# Tuning a helical minibinder against a bacterial cyclophilin-like protein

The starting design is an 86-residue helical minibinder, and its target is a bacterial cyclophilin-like domain-containing protein. Every structure and binding outcome here comes from computation rather than experiment.

Target sequence: MQVTIRTAGRSVAVILDDTAIARDFAAFLPLKLELSDYGKVEKIADLPRSLDVAAEAAGYSPATGDVAFYAPWGNLAIFLHEFRYSDGLVRLGRIDAGLDVLAAPGALTVTIEATSVASQTIKGSQT

Starting design: MAKNMSIKKLKKKIKKVQKKVKKKYPKSIPEDELDRFLFYFESQAEKLVKDPKMTISSVMKKATKKFSKKPLLLALFKELLKEIFN

In silico complex, binder last:
């Protein structure tokens, strides 16, 4: 599933993982959020409610471009650089294009929405 | 009232307090969560000094909402505000 982050007429493409928590995140969309800095490594935003994390939300070491959920505080985290192992961090997906849109220091007001499938009429059996 | 200090003085006080917290705080808070907490505290304290419209009361209201399910972090936030701004 693809998701679009929009700010100031620019777009960021996100590919969500095929996981239950990523589908739970997608069910909240569309969202309007304020992304703020956590250090120089990530942008974060509070979500309107916690995501349904599996009992095995053990954490991981994020890579550049990862979109994740920080379960202890219920916030979205978008990684501009790799970061150390973080307990309670769960990956939702990754940025496919436009990471530089988010790289500037400072707060950003964004909208996050499911990427529109503009045409549903092409149900042809083309392979 | 006590928010009449320079950013330089504030950062010096925060650095000192953060060292004390990392040495003494219970292991019940994971290291990454404590690091994120101390960053949030520093950010709020800097806003309090820089913005004349912000008050200690408004910062505490935000912290109470943010840490409503984290009583140890809320108690620590109150303690640090008192220590820095008295």
């Amino acid at each position: 599933m693809q998701v679009t982050i929009r700010t100031a007429g620019r777009s960021v493409a996100v590919i969500l993982d095929d996981t239950a928590i990523a589908r739970d995140f997608a069910a909240f969309l569309p969202l309007k959020l304020e992304l703020s800095d956590y250090g120089k490594v990530e942008k974060i935003a509070d979500l309107p409610r916690s995501l349904d994390v599996a009992a095995e939300a053990a954490g991981y070491s994020p890579a550049t471009g990862d979109v994740a959920f920080y379960a202890p505080w219920g916030n979205l985290a978008i990684f501009l650089h790799e970061f150390r192992y973080s307990d309670g961090l769960v990956r939702l997906g990754r940025i496919d294009a436009g990471l530089d849109v988010l790289a500037a220091p400072g707060a950003l007001t964004v909208t996050i929405e499911a990427t529109s499938v503009a045409s549903q009429t092409i149900k042809g059996s083309q392979t | 009232m006590a928010k009449n200090m320079s950013i330089k003085k504030l950062k010096k006080k925060i650095k000192k307090v953060q060292k004390k917290v990392k040495k003494k705080y219970p292991k019940s808070i994971p290291e990454d969560e404590l690091d994120r907490f101390l960053f949030y505290f520093e950010s709020q304290a800097e806003k309090l000094v820089k913005d004349p419209k912000m008050t200690i009361s408004s910062v505490m209201k935000k912290a109470t909402k943010k840490f409503s399910k984290k009583p140890l972090l809320l108690a620590l936030f109150k303690e640090l505000l008192k220590e820095i701004f008295n």

In the starting model, binder helix 2 provides most of the interface. Its Glu33, Arg36, Phe37 and Tyr40 gather around target Trp73, a loop residue, joined by Lys66 and Phe67 from helix 3 and Leu73 from helix 4. Binder Phe39 rests against target Tyr38 and Gly39. Salt bridges link binder Asp32 and Asp35 to target Arg84, binder Arg36 to target Glu42, and binder Lys66 to target Asp46.

Each round makes replacements in the template, the best binder so far, and is judged against it.

## Round 1: p.Ile14Val, p.Phe39Ile and p.Ala63Val

Binder Phe39 lies on target Tyr38 and Gly39, while Ile14 in helix 1 and Ala63 in helix 3 have no lasting contact with the target. For this variant, the predicted strength of binding grows, and it becomes the template.

Ile39 packs against target Tyr38 and Phe83, and neither valine engages the target. Binder Tyr40 now reaches target Ile44 and binder Ser43 hydrogen-bonds to the target Gly39 backbone, though binder Asp32 leaves target Ser86. A compact, branched side chain may seat helix 2 better, but the three replacements share the credit.

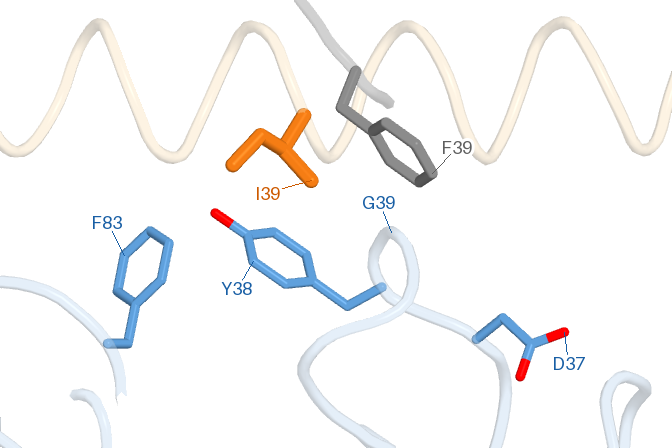
The p.Phe39Ile site, with the old side chain gray, the new one orange, and target Asp37, Tyr38, Gly39 and Phe83 blue. Dashes in these pictures mark polar contacts in a single prediction; the text counts only contacts that most of the models share.

## Round 2: p.Ile39Lys

Binder Ile39 sits against the rings of target Tyr38 and Phe83. In a word, the prediction is worse, and by a wide margin.

The model cannot place this binder with confidence. Since the replacement stands alone, the likely lesson is that this aromatic patch prefers a hydrophobic partner to a flexible, charged one.

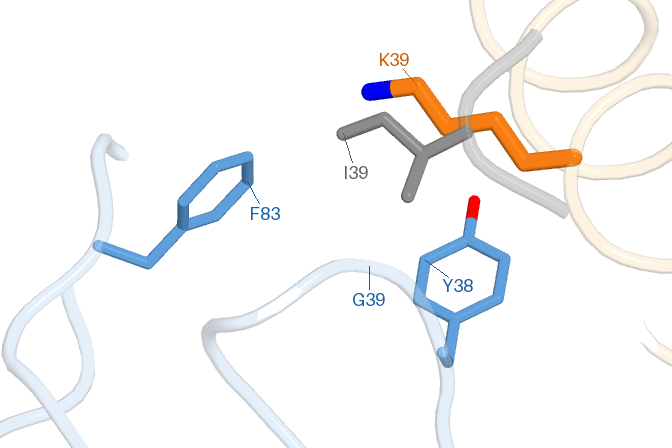
The p.Ile39Lys site with target Tyr38, Gly39 and Phe83.

## Round 3: p.Asp32Glu and p.Phe67Leu

In the template, Asp32 hydrogen-bonds to the backbone of target Asp87, close to that residue's own negative charge. Binder Phe67 packs against target Trp73. The computed verdict: strongly destabilizing for binding.

No reliable pose emerges. Glutamate keeps the like charge on a longer arm and leucine gives up an aromatic face, so either could be responsible.

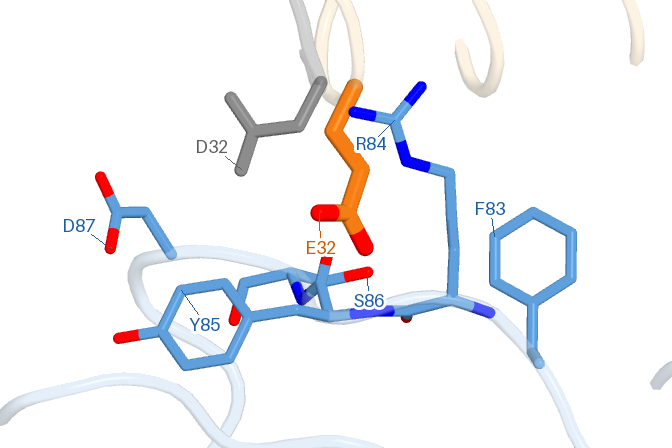
The p.Asp32Glu site, laid onto the template's pose, with target residues Phe83 through Asp87.

## Round 4: p.Asp32Glu, p.Asp35Ser and p.Phe37Leu

Binder Asp32 bonds to the target Asp87 backbone, Asp35 pairs with target Arg84, and Phe37 leans on target Trp73. With these replacements, the predicted strength of binding shrinks sharply.

The binder's placement is uncertain. Serine cannot form the salt bridge and leucine offers no ring, which may compound any cost of the glutamate.

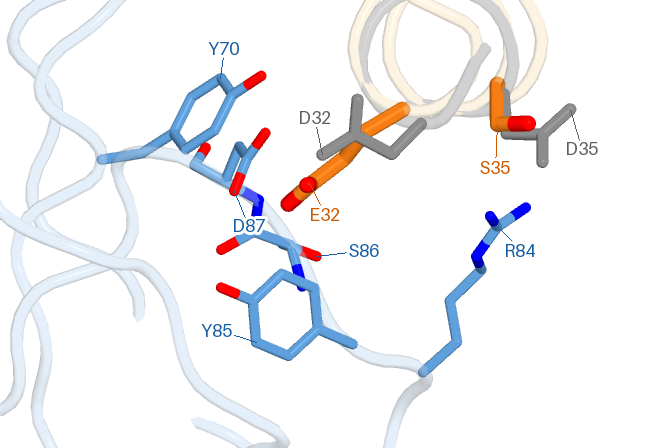
The p.Asp32Glu and p.Asp35Ser sites, laid onto the template's pose, with target Tyr70, Arg84, Ser86 and Asp87.

## Round 5: p.Asp32Tyr and p.Lys66Leu

Binder Asp32 sits beside target Asp87, while Lys66 forms a salt bridge with target Asp46 and lies along target Trp73. One word sums up the modelled result: worse.

Tyr32 keeps the backbone hydrogen bond and packs against target Tyr70, Arg84, Ser86 and Asp87, but the pose shifts. Binder Leu66 and Phe67 now meet target Tyr38. Binder Arg36 picks up target Phe83 while losing target Tyr70, Trp73 and its backbone bond with Tyr38. The new contacts apparently do not repay those surrendered.

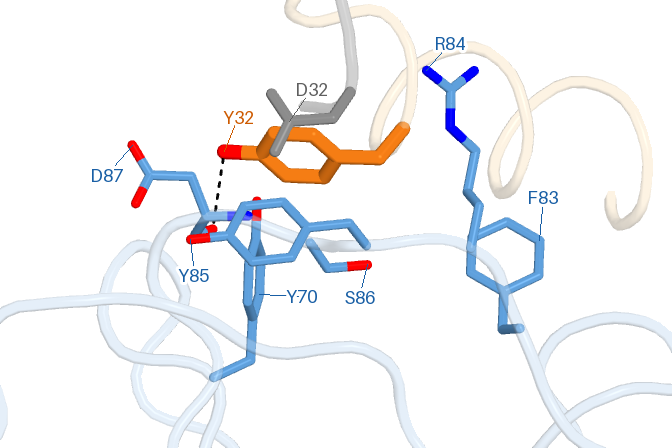
The p.Asp32Tyr site with target Tyr70, Arg84, Ser86 and Asp87.

## Round 6: p.Ser43Thr

Binder Ser43, on helix 2, hydrogen-bonds to the backbone of target Gly39. The predicted verdict: strongly stabilizing for binding. This variant becomes the template.

Thr43 preserves that bond and adds packing against target Asp37. Threonine is serine with an extra methyl group, which probably fills a small gap while the hydroxyl keeps its job. With no other replacement present, the gain belongs to this one.

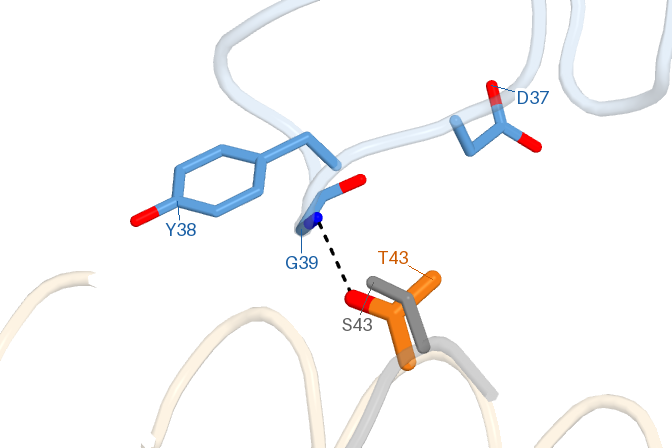
The p.Ser43Thr site with target Asp37, Tyr38 and Gly39.

## Round 7: p.Glu31Asp, p.Arg36Tyr and p.Lys66Ala

Binder Glu31 only grazes target Arg84. Binder Arg36 nestles among target Tyr38, Tyr70 and Trp73, makes a backbone hydrogen bond with Tyr38 and pairs with target Glu42. Binder Lys66 meets target Asp46 and Trp73. For this variant, the computed strength of binding falls steeply.

No dependable complex is found. Removing the positive partners of both Glu42 and Asp46 is a plausible cause.

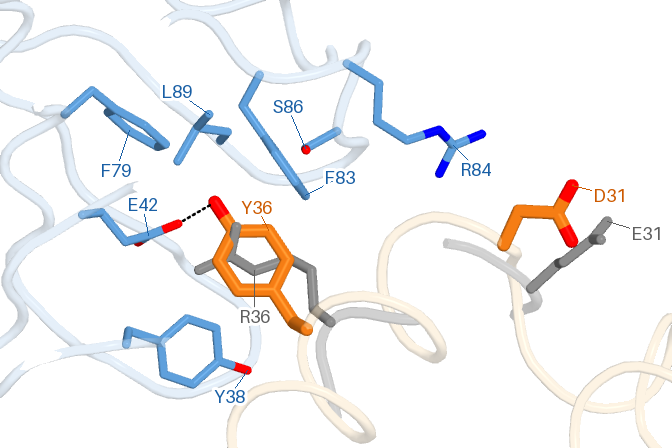
The p.Arg36Tyr and p.Glu31Asp sites with target Tyr38, Glu42, Phe83 and Arg84.

## Round 8: p.Lys47Arg, p.Lys66Leu and p.Phe67Gln

Binder Lys47 brushes target Ser36. Binder Lys66 and Phe67 both flank target Trp73, with the lysine also bridging to target Asp46. In short, the prediction is much worse.

Arg47 skims target Asp37 and Gly106, Leu66 touches target Trp73 and Asn75, and Gln67 stays on Trp73. Binder Lys62 gains a salt bridge to target Glu34, and binder Lys70 reaches Trp73. These additions seem not to offset losing the Asp46 pairing and an aromatic ring.

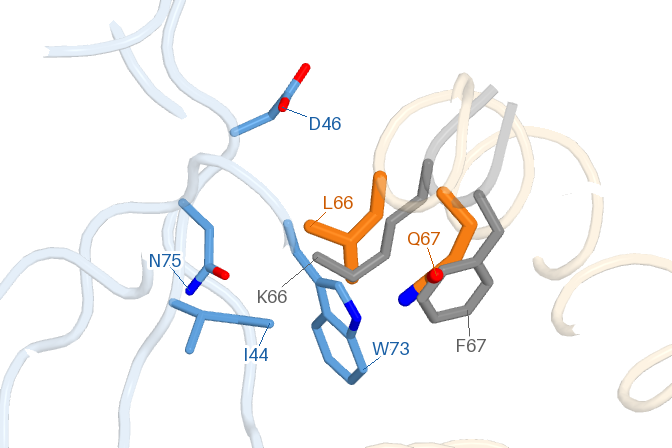
The p.Lys66Leu and p.Phe67Gln sites with target Ile44, Asp46, Trp73 and Asn75.

## Round 9: p.Glu31Arg, p.Glu33Arg and p.Leu73Trp

Binder Glu31 lightly touches target Arg84. Binder Glu33 and Leu73 both pack against target Trp73, and the glutamate also hydrogen-bonds to it. The modelled verdict: heavily destabilizing for binding.

Arg31 finds no steady partner, Arg33 turns to target Pro72 and Asp87, and the binder's new tryptophan scarcely meets the target's. Binder Arg36 also loses target Trp73, and binder Lys70 loses target Pro72. A new salt bridge with Asp87 is probably poor compensation for loosening the hold on this loop.

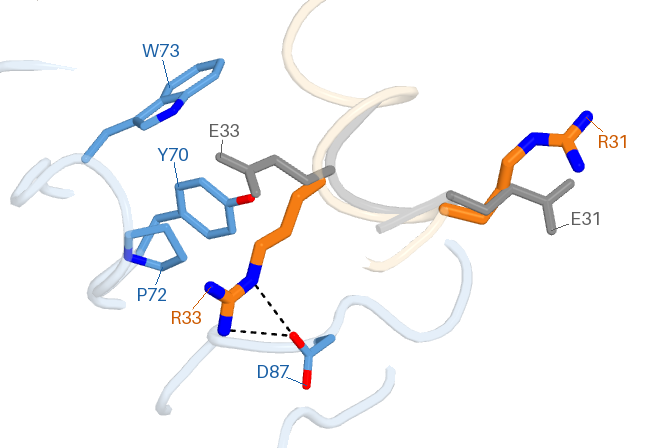
The p.Glu33Arg and p.Glu31Arg sites with target Tyr70, Pro72, Trp73 and Asp87.

## Round 10: p.Asp32Glu, p.Phe37Leu and p.Tyr40Arg

Binder Asp32 bonds to the target Asp87 backbone, Phe37 touches target Trp73, and Tyr40 spans target Tyr38, Ile44 and Trp73. Here the expected strength of binding drops a long way.

The model settles on no trustworthy pose. Stripping rings from around Trp73 may explain this, though Glu32 is also a suspect, having accompanied the same result in rounds 3 and 4.

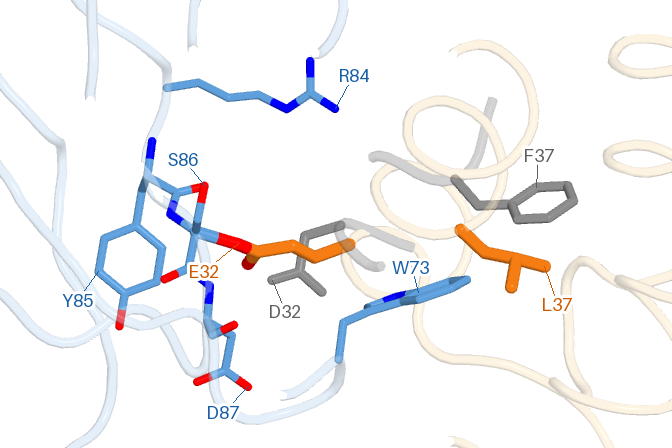
The p.Asp32Glu and p.Phe37Leu sites with target Trp73, Arg84, Ser86 and Asp87.

## Round 11: p.Glu33Leu, p.Ile39Asp and p.Leu73Asp

Binder Glu33 and Leu73 contact target Trp73, while Ile39 covers target Tyr38 and Phe83. Put briefly, the computed outcome is far worse.

The docking is again uncertain. The aspartates put charges where hydrophobic side chains met aromatic rings, echoing round 2, and Leu33 cannot supply the glutamate's hydrogen bond. Any of these could contribute.

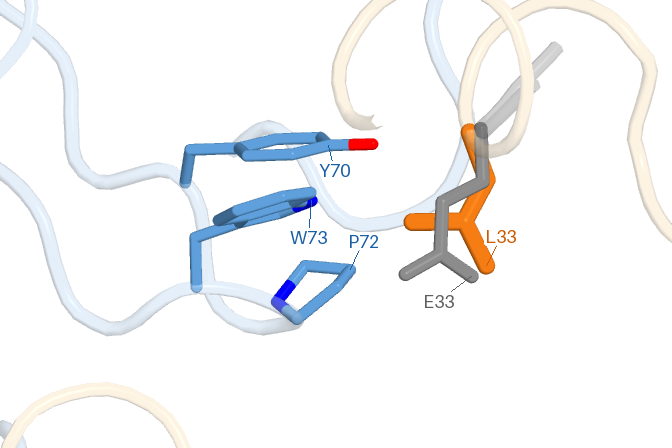
The p.Glu33Leu site with target Tyr70, Pro72 and Trp73.

## Round 12: p.Ile39Leu and p.Phe67Val

Binder Ile39 packs against target Tyr38 and Phe83, and binder Phe67 against target Trp73. The predicted verdict: severely destabilizing for binding.

Although both positions stay hydrophobic, no convincing pose results. Valine may be too short to reach Trp73, or leucine's different branching may fit its patch poorly.

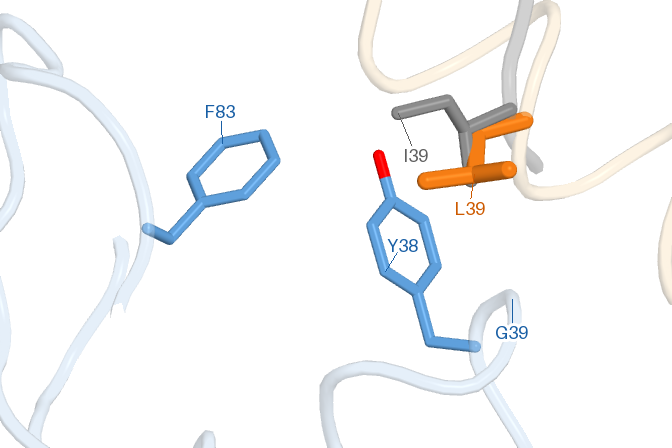
The p.Ile39Leu site with target Tyr38, Gly39 and Phe83.

## Round 13: p.Asp32Ser and p.Glu33Asp

Binder Asp32 hydrogen-bonds to the target Asp87 backbone, and Glu33 to target Trp73. For this pair, the modelled strength of binding shrinks greatly.

Ser32 touches Asp87 without the hydrogen bond, while Asp33 keeps Trp73 and adds a bond to target Tyr70. Elsewhere, binder Asp35, Tyr40 and Lys70 lose target Arg84, Ile44 and Pro72, respectively. The shorter side chains may draw the helix slightly out of place.

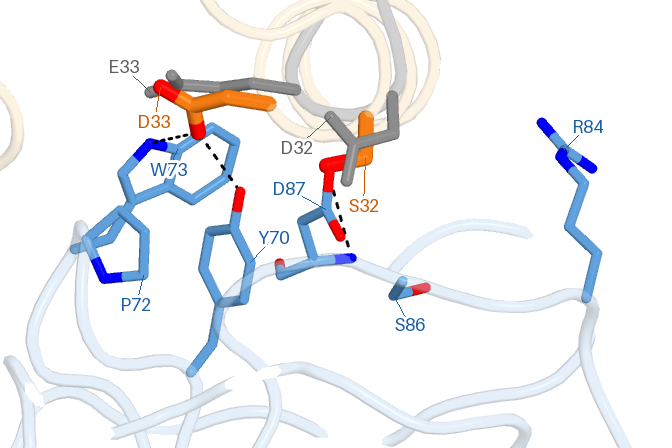
The p.Asp32Ser and p.Glu33Asp sites with target Tyr70, Trp73, Arg84 and Asp87.

## Round 14: p.Glu31Pro and p.Asp32Thr

Binder Glu31 has only a glancing contact with target Arg84, and Asp32 bonds to the target Asp87 backbone despite their like charges. In a word, the prediction is better, and this variant becomes the template.

Thr32 keeps the backbone bond, adds another to Asp87 and packs against target Ser86. Pro31 makes no steady contact but may stiffen the beginning of helix 2. Charge relief alone seems insufficient, since the Ser32 and Tyr32 variants also had it. Threonine's particular fit may matter, though its effect cannot be separated from the proline's.

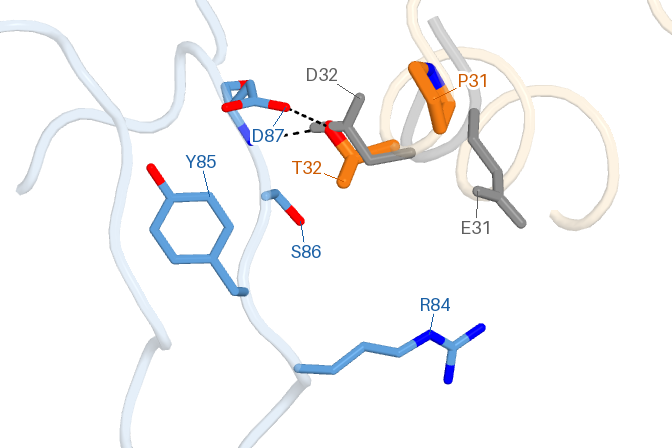
The p.Asp32Thr and p.Glu31Pro sites with target Arg84, Tyr85, Ser86 and Asp87.

## Round 15: p.Asp35Glu and p.Lys70Tyr

Binder Asp35 pairs with target Arg84, and Lys70, in a binder loop, rests on target Pro72. The computed verdict: markedly destabilizing for binding.

Glu35 retains the salt bridge, and the new tyrosine bonds to the target Pro72 backbone and packs against target Trp73. Binder Thr32 trades its backbone bond with target Asp87 for packing. These modest changes do not readily explain so large a drop.

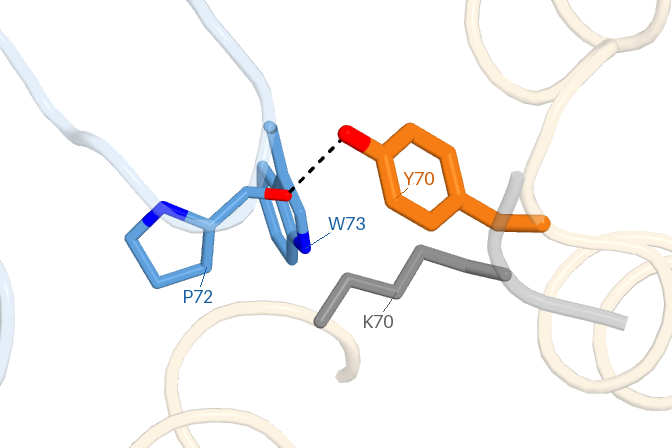
The p.Lys70Tyr site with target Pro72 and Trp73.

## Round 16: p.Arg36Tyr and p.Lys66His

Binder Arg36 and Lys66 form salt bridges with target Glu42 and Asp46, respectively, and both lie against aromatic target residues. With these replacements, the predicted strength of binding declines sharply.

Tyr36 keeps the arginine's aromatic neighbors and adds target Phe83. His66 stays on target Trp73 and hydrogen-bonds to Asp46, while binder Lys70 also reaches Trp73. Both salt bridges are gone, however, suggesting that extra packing cannot stand in for charge pairing here.

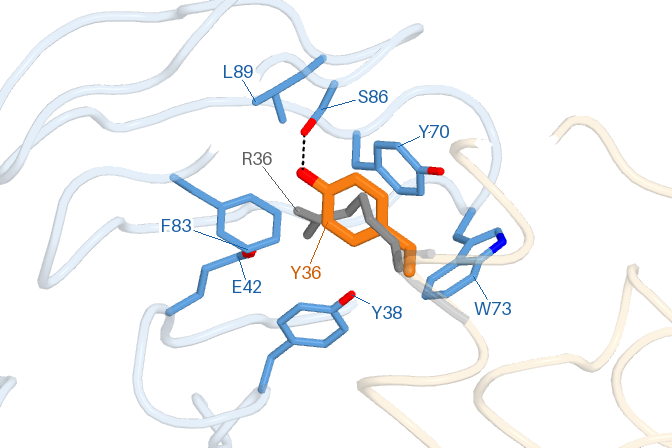
The p.Arg36Tyr site with target Tyr38, Glu42, Tyr70, Trp73 and Phe83.

## Round 17: p.Glu33Leu, p.Phe37Ile and p.Leu73Met

All three binder residues pack against target Trp73, and Glu33 also hydrogen-bonds to it. The modelled outcome, in one word, is worse.

Each new side chain still touches Trp73, and binder Thr32 gains packing against target Asp87. The missing hydrogen bond or aromatic ring probably accounts for the decline.

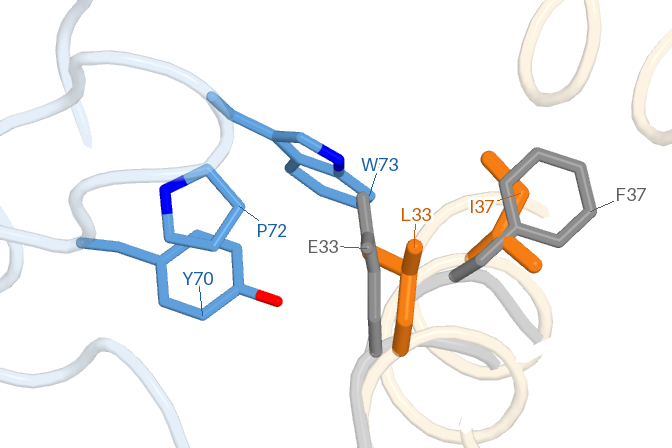
The p.Glu33Leu and p.Phe37Ile sites with target Tyr70, Pro72 and Trp73.

## The final design

The best design comes from round 14 and carries p.Ile14Val, p.Glu31Pro, p.Asp32Thr, p.Phe39Ile, p.Ser43Thr and p.Ala63Val. It is predicted to bind far better than the starting design, with a confidently modelled interface.

Final sequence: MAKNMSIKKLKKKVKKVQKKVKKKYPKSIPPTELDRFLIYFETQAEKLVKDPKMTISSVMKKVTKKFSKKPLLLALFKELLKEIFN

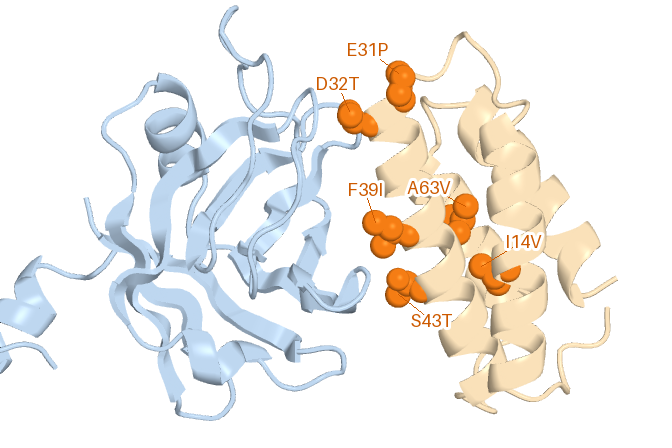
The final complex, with the target pale blue, the binder pale orange and the side chains that differ from the start as orange spheres.

## What this target wants from a binder

The predictions favor enclosing target Trp73 with aromatic rings at binder positions 37, 40 and 67, a leucine at 73 and a hydrogen-bonding glutamate at 33. They also favor charge pairs: binder Arg36 with target Glu42, binder Lys66 with target Asp46, and binder Asp35 with target Arg84. These preferences rest on replacements made in combination, so their individual weights are uncertain.

Along helix 2, the models prefer compact, branched side chains: isoleucine at 39 against target Tyr38 and Phe83, threonine at 43 beside target Asp37 and Gly39, and threonine at 32, with Pro31 before it, at target Ser86 and Asp87. Thr43 has the clearest individual support.

The predictions argue against a charge at binder position 39, glutamate at 32, removing the rings around target Trp73, and trading salt bridges for additional packing.